The target is a valyl-tRNA synthetase from Betaproteobacteria, possibly just one domain of it.

Target sequence: MNRAFLLAVTLAVSAPDVMAQEVSEGVKRACRSTADQTARTIAYAKRAKLDPASQVRKVADSWLEGVQTHMLLSASRADHLSEGELAALGYSYCVERRPTNVR

Starting nanobody, numbered sequentially along the chain: QVQLQESGGGLVQAGGSLRLSCAASGGLSGIKQVAWFRQAPGKAREFAAGIVLSIGSTDYEDSVKGRFTISRDNAKNTMYLQMNSLKPEDTAVYYCAALKVTPGSGGNYEHAKFYWGKGTQVTVSS

Structure prediction before any mutation:
């Protein structure tokens, strides 16, 4: 019937919603878990005056190990990153670098 | 550098809704992620929700998933946090954050810095 119905439907669908569907929940969970665990370990190592690289146990997946390596590098270059900041940085890197064929 | 200003906080009853805004200005090139963190009294500041800008991917802390929605308006350089079904445990100071990077060799971040707003109080009464 009316243009009001068409306009309402058009406004209900936005580009951000479509783009957000490109990353699976499995990828988000893997990235969040890896980033949070790694950031926690790096933060602990710094407080304990240990080498963070010696404390991070590498995962068997090359993509996620790459995330851990990047987080270690970032932490060495920016001494003032908090655990939460480092976790957010790692998550962003992780989802951006996901293999295109990861289910 | 990057300046972030939160607004929209306040007092709301449990079950209610609130929308936070974060306006960004300054040198915005190189921002890779925008996020909301929150800090409850006596607790550490914790991630609540975020957007990875290059791909539009959103992520949420488990305790807010399904109730909070992060979004952005690129034309206004503003991000939002829609908070529905609010609970007393959502009471916190909410901080807007932005991760700015300079890409390095091999796609690693050469310089990474977080910028923070001053925070906006959200109080959920029972």
């Amino acid at each position: 019937m009316n243009r009001a119905f068409l306009l309402a439907v058009t406004l209900a669908v936005s580009a951000p919603d479509v783009m957000a569907q490109e990353v699976s929940e499995g990828v988000k969970r893997a990235c969040r878990s890896t980033a949070d665990q790694t950031a926690r370990t790096i933060a602990y190592a710094k407080r304990a005056k240990l080498d963070p690289a010696s404390q991070v146990r590498k995962v068997a997946d090359s993509w996620l190990e790459g995330v851990q390596t990047h987080m270690l590098l970032s932490a060495s270059r920016a001494d003032h990153l908090s655990e939460g900041e480092l976790a957010a940085l790692g998550y962003s890197y992780c989802v951006e670098r996901r293999p295109t064929n990861v289910r | 550098q990057v300046q972030l200003q939160e607004s929209g906080g306040g007092l709301v009853q449990a079950g209610g809704s609130l929308r936070l805004s974060c306006a960004a200005s300054g040198g915005l090139s190189g921002i890779k992620q925008v996020a909301w963190f929150r800090q409850a009294p006596g607790k550490a500041r914790e991630f609540a929700a975020g957007i990875v800008l290059s791909i539009g991917s959103t992520d949420y802390e488990d305790s807010v998933k399904g109730r909070f929605t992060i979004s952005r308006d690129n034309a206004k350089n503003t991000m939002y946090l829609q908070m529905n079904s609010l609970k007393p445990e959502d009471t916190a100071v909410y901080y807007c954050a932005a991760l700015k990077v300079t890409p390095g060799s091999g796609g690693n971040y050469e310089h990474a810095k977080f910028y923070w707003g001053k925070g906006t109080q959200v109080t959920v009464s029972s």

All structures and effects described here come from computation, and none was measured by experiment.

Adding p.Asp59Gly to the binder is predicted to make binding weaker. In the starting design, our initial reference, Asp59 of CDR2 forms a salt bridge with the target's Arg32 and lies against its Tyr91. Glycine has no side chain, so the salt bridge goes, Tyr91 is only grazed, and the pose shifts. Giving up both the charge pairing and the packing is the likely cost, and the reference is unchanged.

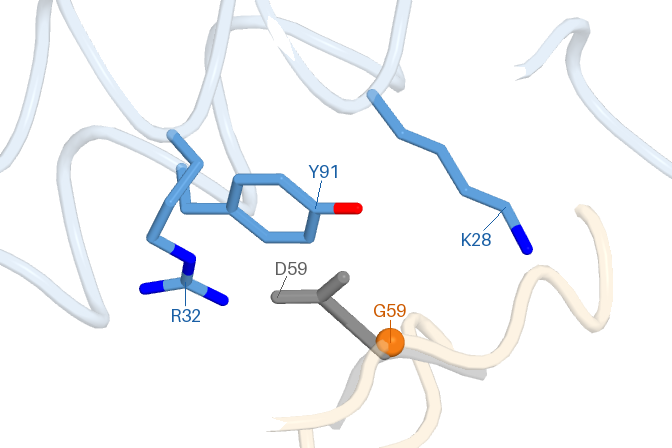
Binder substitution p.Asp59Gly near target Lys28, Arg32 and Tyr91, with the old side chain in gray, the new one in orange and target residues in blue. Dashes in these pictures mark polar contacts in a single prediction; some don't hold up in repeat predictions, and the text doesn't count them.

According to the structural model, p.Asp59Ile greatly decreases binding to the target. Isoleucine offers a branched hydrocarbon where aspartate offered a negative charge to the target's Arg32, which may be an awkward fit in this partly polar spot. However, the model cannot settle on a reliable pose for this variant, so there are no new contacts to check that idea against. Asp59 stays.

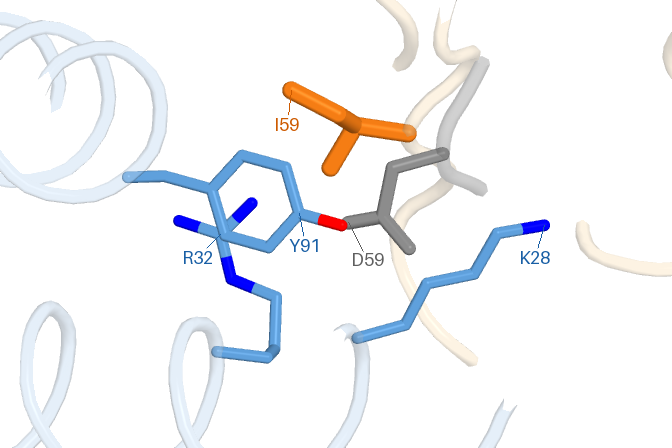
Binder position 59 in p.Asp59Ile, with target Lys28, Arg32 and Tyr91.

The variant p.Val52Leu is classified as roughly neutral for predicted affinity. Val52, in CDR2, rests on four residues of a target helix: Tyr91, Ser92, Val95 and Glu96. Leucine keeps only Ser92 and Val95, and the binder's Ile55 also loses its hold on Val95. The shorter contact list does not explain the unchanged result, though it suggests that either aliphatic side chain can serve here. The reference keeps valine.

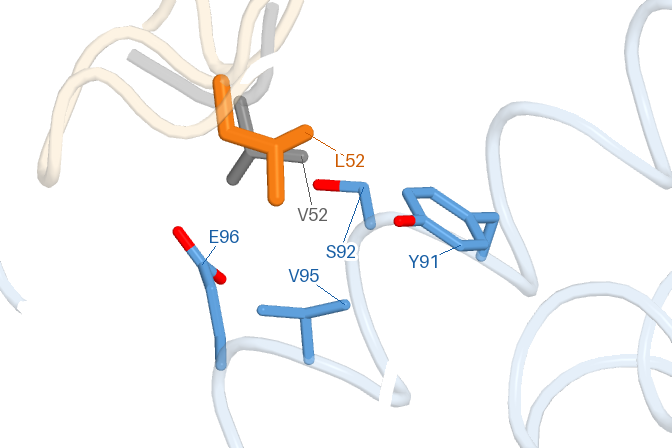
The p.Val52Leu substitution beside target Tyr91, Ser92, Val95 and Glu96.

For p.Ala112Pro, the predicted outcome is a gain of affinity. Ala112, in CDR3, only brushes the target's Ala78, Leu81 and Leu89, whereas proline sits properly against Leu89. Its ring adds nonpolar surface and restricts the backbone, and either could help next to a leucine. The pose shifts as well: binder Ser54 now packs against target Glu96, while binder Lys32 loses its salt bridge to Glu96 and binder Phe47 comes off target Arg32. The variant comes out ahead despite those losses and becomes the reference.

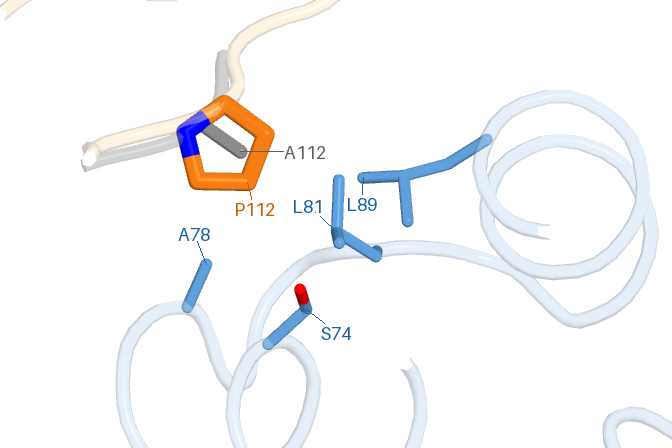
The p.Ala112Pro substitution with target Ser74, Ala78, Leu81 and Leu89.

Adding p.Asp59Thr should make little difference to predicted binding. Threonine preserves the contact with the target's Tyr91 but cannot form a salt bridge with its Arg32. In this model the binder's Glu61 takes over that pairing and its Phe47 returns to Arg32, while its Ser54 stops packing against target Glu96. A small polar residue, together with this rearrangement around the arginine, may be enough to break even. The reference retains Asp59.

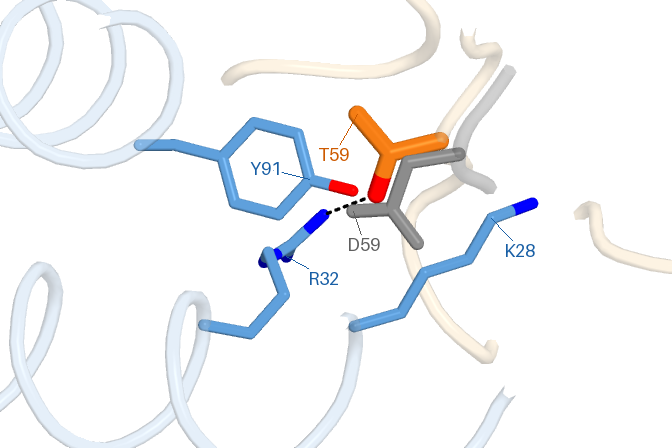
The p.Asp59Thr substitution alongside target Lys28, Arg32 and Tyr91.

The model has p.Gln33Tyr increasing binding to the target. Gln33, in CDR1, hydrogen bonds to the backbone of the target's Ala88 and packs against Ala88 and Ser92. Tyrosine gives up the hydrogen bond, keeps both packing contacts and also reaches the target's Tyr91. A flat aromatic ring plausibly covers this stretch of helix better than a flexible amide does.

The pose moves too, so that binder Phe47 regains target Arg32, binder Val52 leaves target Tyr91 and Val95, and binder Ser54 no longer packs against target Glu96. Tyr33 joins Pro112 in the new reference.

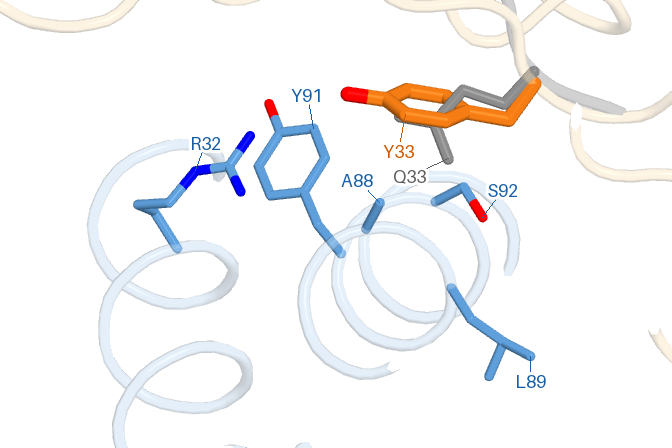
The p.Gln33Tyr substitution among target Arg32, Ala88, Leu89, Tyr91 and Ser92.

With p.Ile31Val, the computed classification is about affinity-neutral. Neither isoleucine nor valine at this CDR1 position makes a lasting contact with the target, so removing one carbon probably has little to disturb. The pose does shift, and the binder's Val52 recovers its contact with the target's Val95, but that brings no clear benefit. Ile31 is kept.

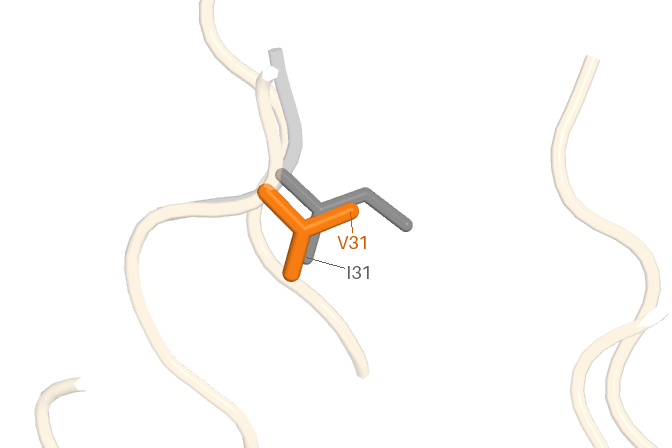
The p.Ile31Val substitution, with no target residue close enough to be drawn.

The prediction for p.Ser57Ile is a loss of affinity. Ser57, in CDR2, touches Val23 in a target loop, and isoleucine does the same. Elsewhere the variant even gains contacts, with binder Val52 and Ile55 on target Val95 and binder Pro112 on target Ala78. What it loses is the contact between the binder's Tyr33 and the target's Tyr91. My inference is that the bulkier side chain disturbs how the neighboring loops sit, and that the aromatic contact is worth more than the additions. Serine stays in the reference.

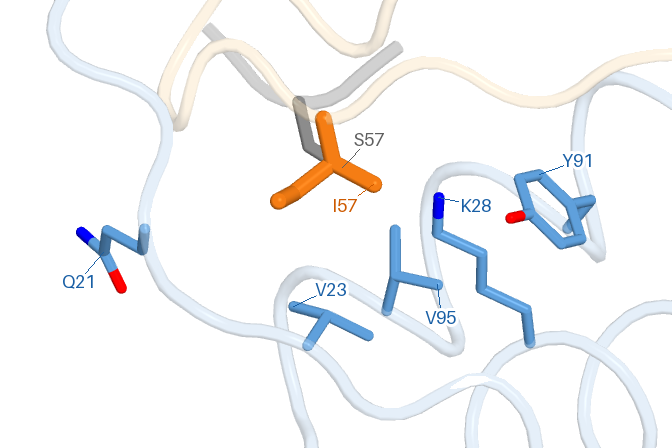
The p.Ser57Ile substitution with target Gln21, Val23, Lys28, Tyr91 and Val95.

Putting p.Phe114Ser into the binder is expected to make binding much weaker. Phe114, in CDR3, spreads across the target's Leu81, Glu85, Ala88 and Leu89, a largely hydrophobic patch. Serine contacts only Glu85, to which it makes a hydrogen bond. That is probably a poor exchange for burying two leucines and an alanine under an aromatic ring. New contacts elsewhere, from binder Ile55, Gly106 and Tyr109 to target Val95, Arg97 and His70 respectively, do not rescue the variant, and Phe114 is retained.

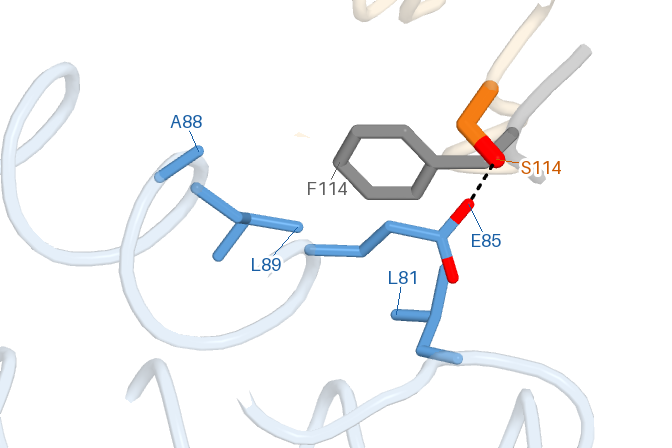
The p.Phe114Ser substitution facing target Leu81, Glu85, Ala88 and Leu89.

According to the model, p.Ile55Val increases binding to the target. In the current reference, this CDR2 residue only skims the target's Val23, Val95 and Arg98. Valine is similarly peripheral, adding just a light touch on target Gln21. The clearer change is at the binder's Val52, which trades target Ser92 for Tyr91 and Val95. The smaller residue at 55 may let the loop settle onto those more hydrophobic partners, which would make the benefit indirect. The reference now carries Tyr33, Val55 and Pro112.

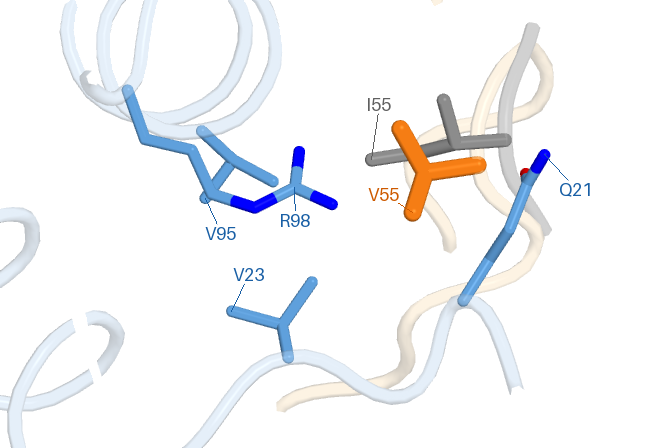
The p.Ile55Val substitution near target Gln21, Val23, Val95 and Arg98.

The variant p.Tyr33Trp is classified by the model as strongly affinity-reducing. Tryptophan still lies against the target's Ala88 and Ser92, but it misses Tyr91, which tyrosine reaches. The pose shifts, and the binder's Val52 picks up target Ser92. Being aromatic is apparently not sufficient here, and the larger double ring may be unable to sit the way the tyrosine ring does. Tyr33 remains in the reference.

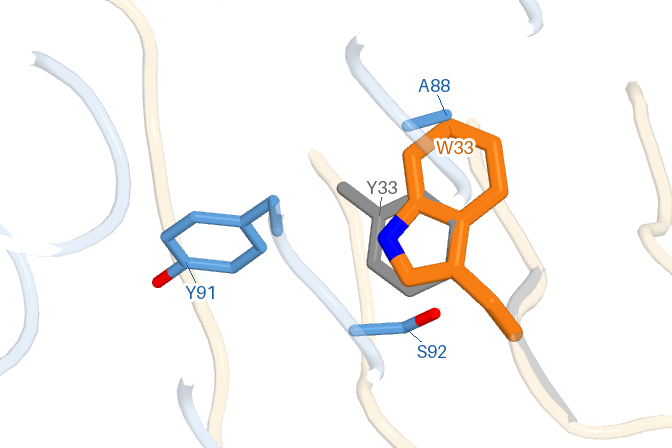
The p.Tyr33Trp substitution with target Ala88, Tyr91 and Ser92, the old binder laid onto the new pose.

For p.Gly107Asp, the predicted outcome is essentially no change in affinity. Gly107, in CDR3, has no persistent target contact in the reference. Aspartate comes just within reach of the target's Arg77, but no salt bridge forms. Opposite charges that merely sit near each other at an exposed edge often contribute little, since water solvates both well, and that may be the case here. Glycine is kept.

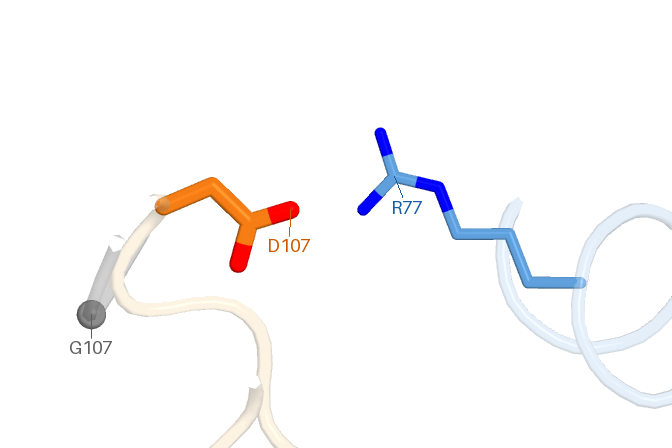
The p.Gly107Asp substitution and target Arg77, the old binder laid onto the new pose.

Adding p.Tyr33Asp should make modelled binding far weaker. Aspartate forms a hydrogen bond with the target's Ser92, but all of the tyrosine's packing against Ala88, Tyr91 and Ser92 disappears. Again the pose shifts and binder Val52 gains target Ser92. A short, charged side chain probably leaves this surface poorly covered and is costly to shield from water. Of the residues tried at position 33, only tyrosine packs against target Tyr91, and it stays.

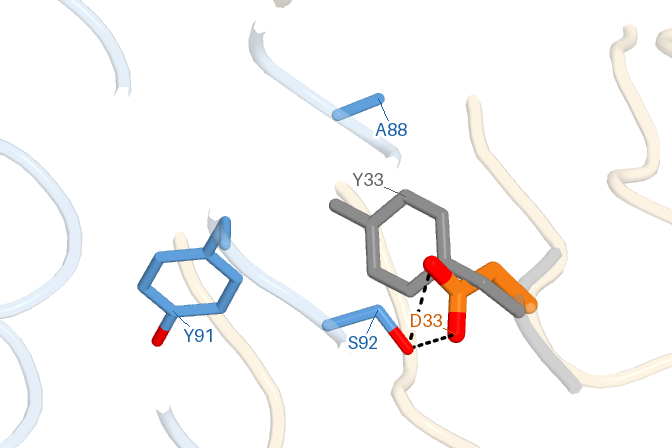
The p.Tyr33Asp substitution beside target Ala88, Tyr91 and Ser92.

In the structural model, p.Tyr109Glu leaves binding to the target about the same. Tyr109, in CDR3, has several partners in the starting design, but in the current reference it only leans on the target's Arg77. Glutamate makes that same packing contact without forming a salt bridge. The ring therefore seems dispensable in this pose, and the added charge brings no evident advantage. The reference keeps Tyr109.

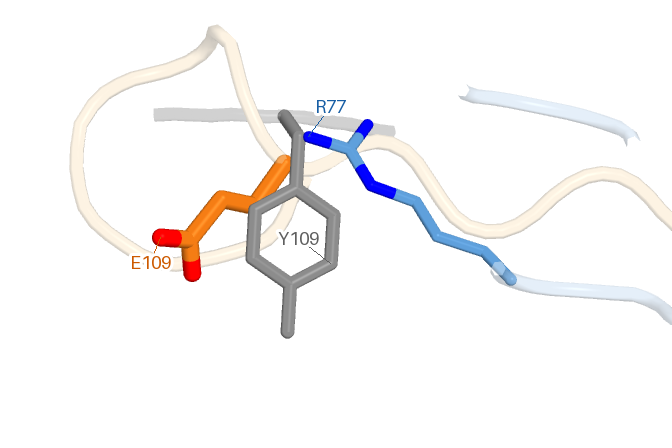
The p.Tyr109Glu substitution next to target Arg77.

The computed classification for p.Thr58Tyr is close to affinity-neutral. This CDR2 residue hydrogen bonds to the target's Lys28 through its own backbone, and tyrosine does so just as threonine does. A main-chain interaction can survive a big change of side chain, which likely explains the tolerance. Binder Val52, Val55 and Gly106 gain contacts with target Ser92, Val95 and Arg97 respectively, with no clear net effect. Thr58 stays.

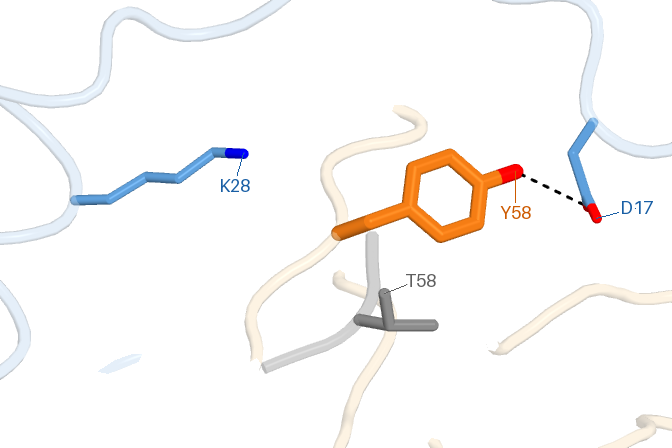
The p.Thr58Tyr substitution with target Asp17 and Lys28.

For p.Ser57Val, the model predicts a loss of affinity. Valine keeps the serine's contact with the target's Val23 and adds its Val95, while binder Val52 gains target Ser92. Yet the binder's Tyr33 comes away from the target's Tyr91, just as it does with isoleucine at 57. Seeing this with both beta-branched, hydrophobic residues strengthens the inference that extra bulk here costs a more valuable contact. Ser57 is retained.

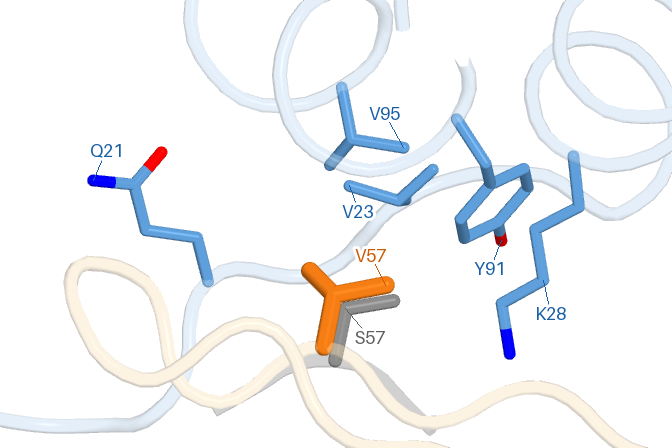
The p.Ser57Val substitution among target Gln21, Val23, Lys28, Tyr91 and Val95.

Adding p.Asp59Leu to the binder is predicted to weaken binding. Leucine maintains the packing against the target's Tyr91 but loses the salt bridge to its Arg32. Binder Glu61 pairs with that arginine instead, and binder Ser54 gains packing against target Glu96. Glu61 also steps in for the neutral threonine variant, so the replacement salt bridge does not guarantee compensation. The references differ, but the series suggests that larger hydrophobic side chains suit this spot less well than small polar ones. Asp59 stays.

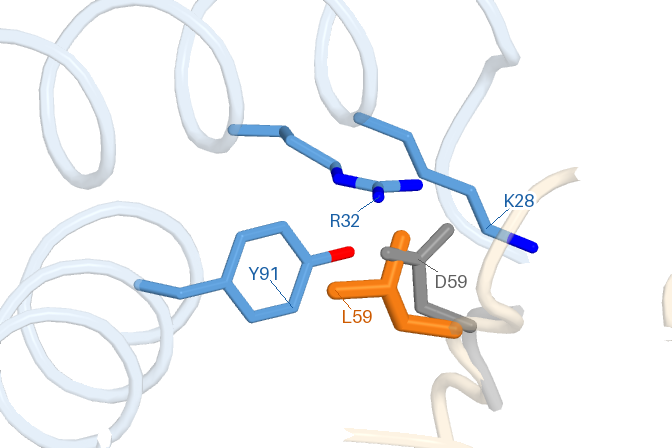
The p.Asp59Leu substitution near target Lys28, Arg32 and Tyr91.

The best design overall carries p.Gln33Tyr, p.Ile55Val and p.Ala112Pro. It is predicted to bind far better than the starting nanobody, and its interface is modelled with confidence.

Final sequence: QVQLQESGGGLVQAGGSLRLSCAASGGLSGIKYVAWFRQAPGKAREFAAGIVLSVGSTDYEDSVKGRFTISRDNAKNTMYLQMNSLKPEDTAVYYCAALKVTPGSGGNYEHPKFYWGKGTQVTVSS

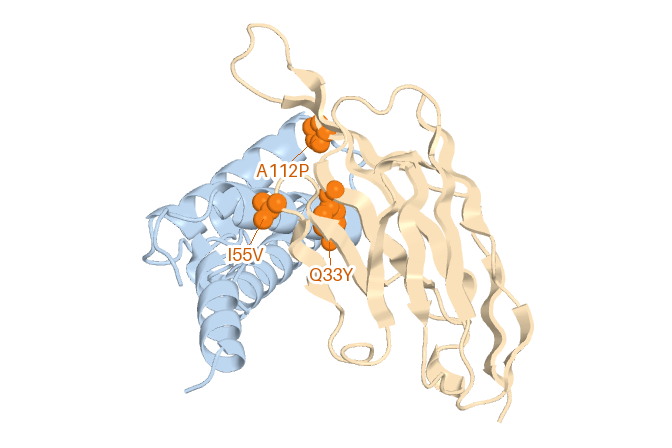
The whole final complex, with the target in pale blue, the binder in pale orange and the side chains that differ from the start as orange spheres.

For this target, the predictions favor well-fitted packing over the helical surface from Gly84 to Glu96 and the adjoining Leu81. On the binder, that means a large hydrophobic ring like Phe114 over target Leu81, Glu85, Ala88 and Leu89, with Pro112 and Leu99 also on Leu89. Binder position 33 does best as tyrosine, spanning target Ala88, Tyr91 and Ser92. In CDR2, the models favor an aliphatic residue at 52 beside target Val95, valine over isoleucine at 55, a small serine at 57, and aspartate at 59 to pair with target Arg32, although threonine is tolerated there.

The final model also includes contacts from binder residues that were never varied, so their importance is untested: Phe37 on target Gly84, Phe47 on target Arg32, and hydrogen bonds from Ser54 and Trp116 to target Glu96 and Glu85. Binder positions 31, 58, 107 and 109 each accept the one substitution tried, with little predicted change.

The predictions argue against tryptophan or aspartate at binder position 33, valine or isoleucine at 57, and glycine, leucine or especially isoleucine at 59. Above all, they disfavor trading the broad aromatic packing at 33 or 114 for a short polar side chain and a single hydrogen bond.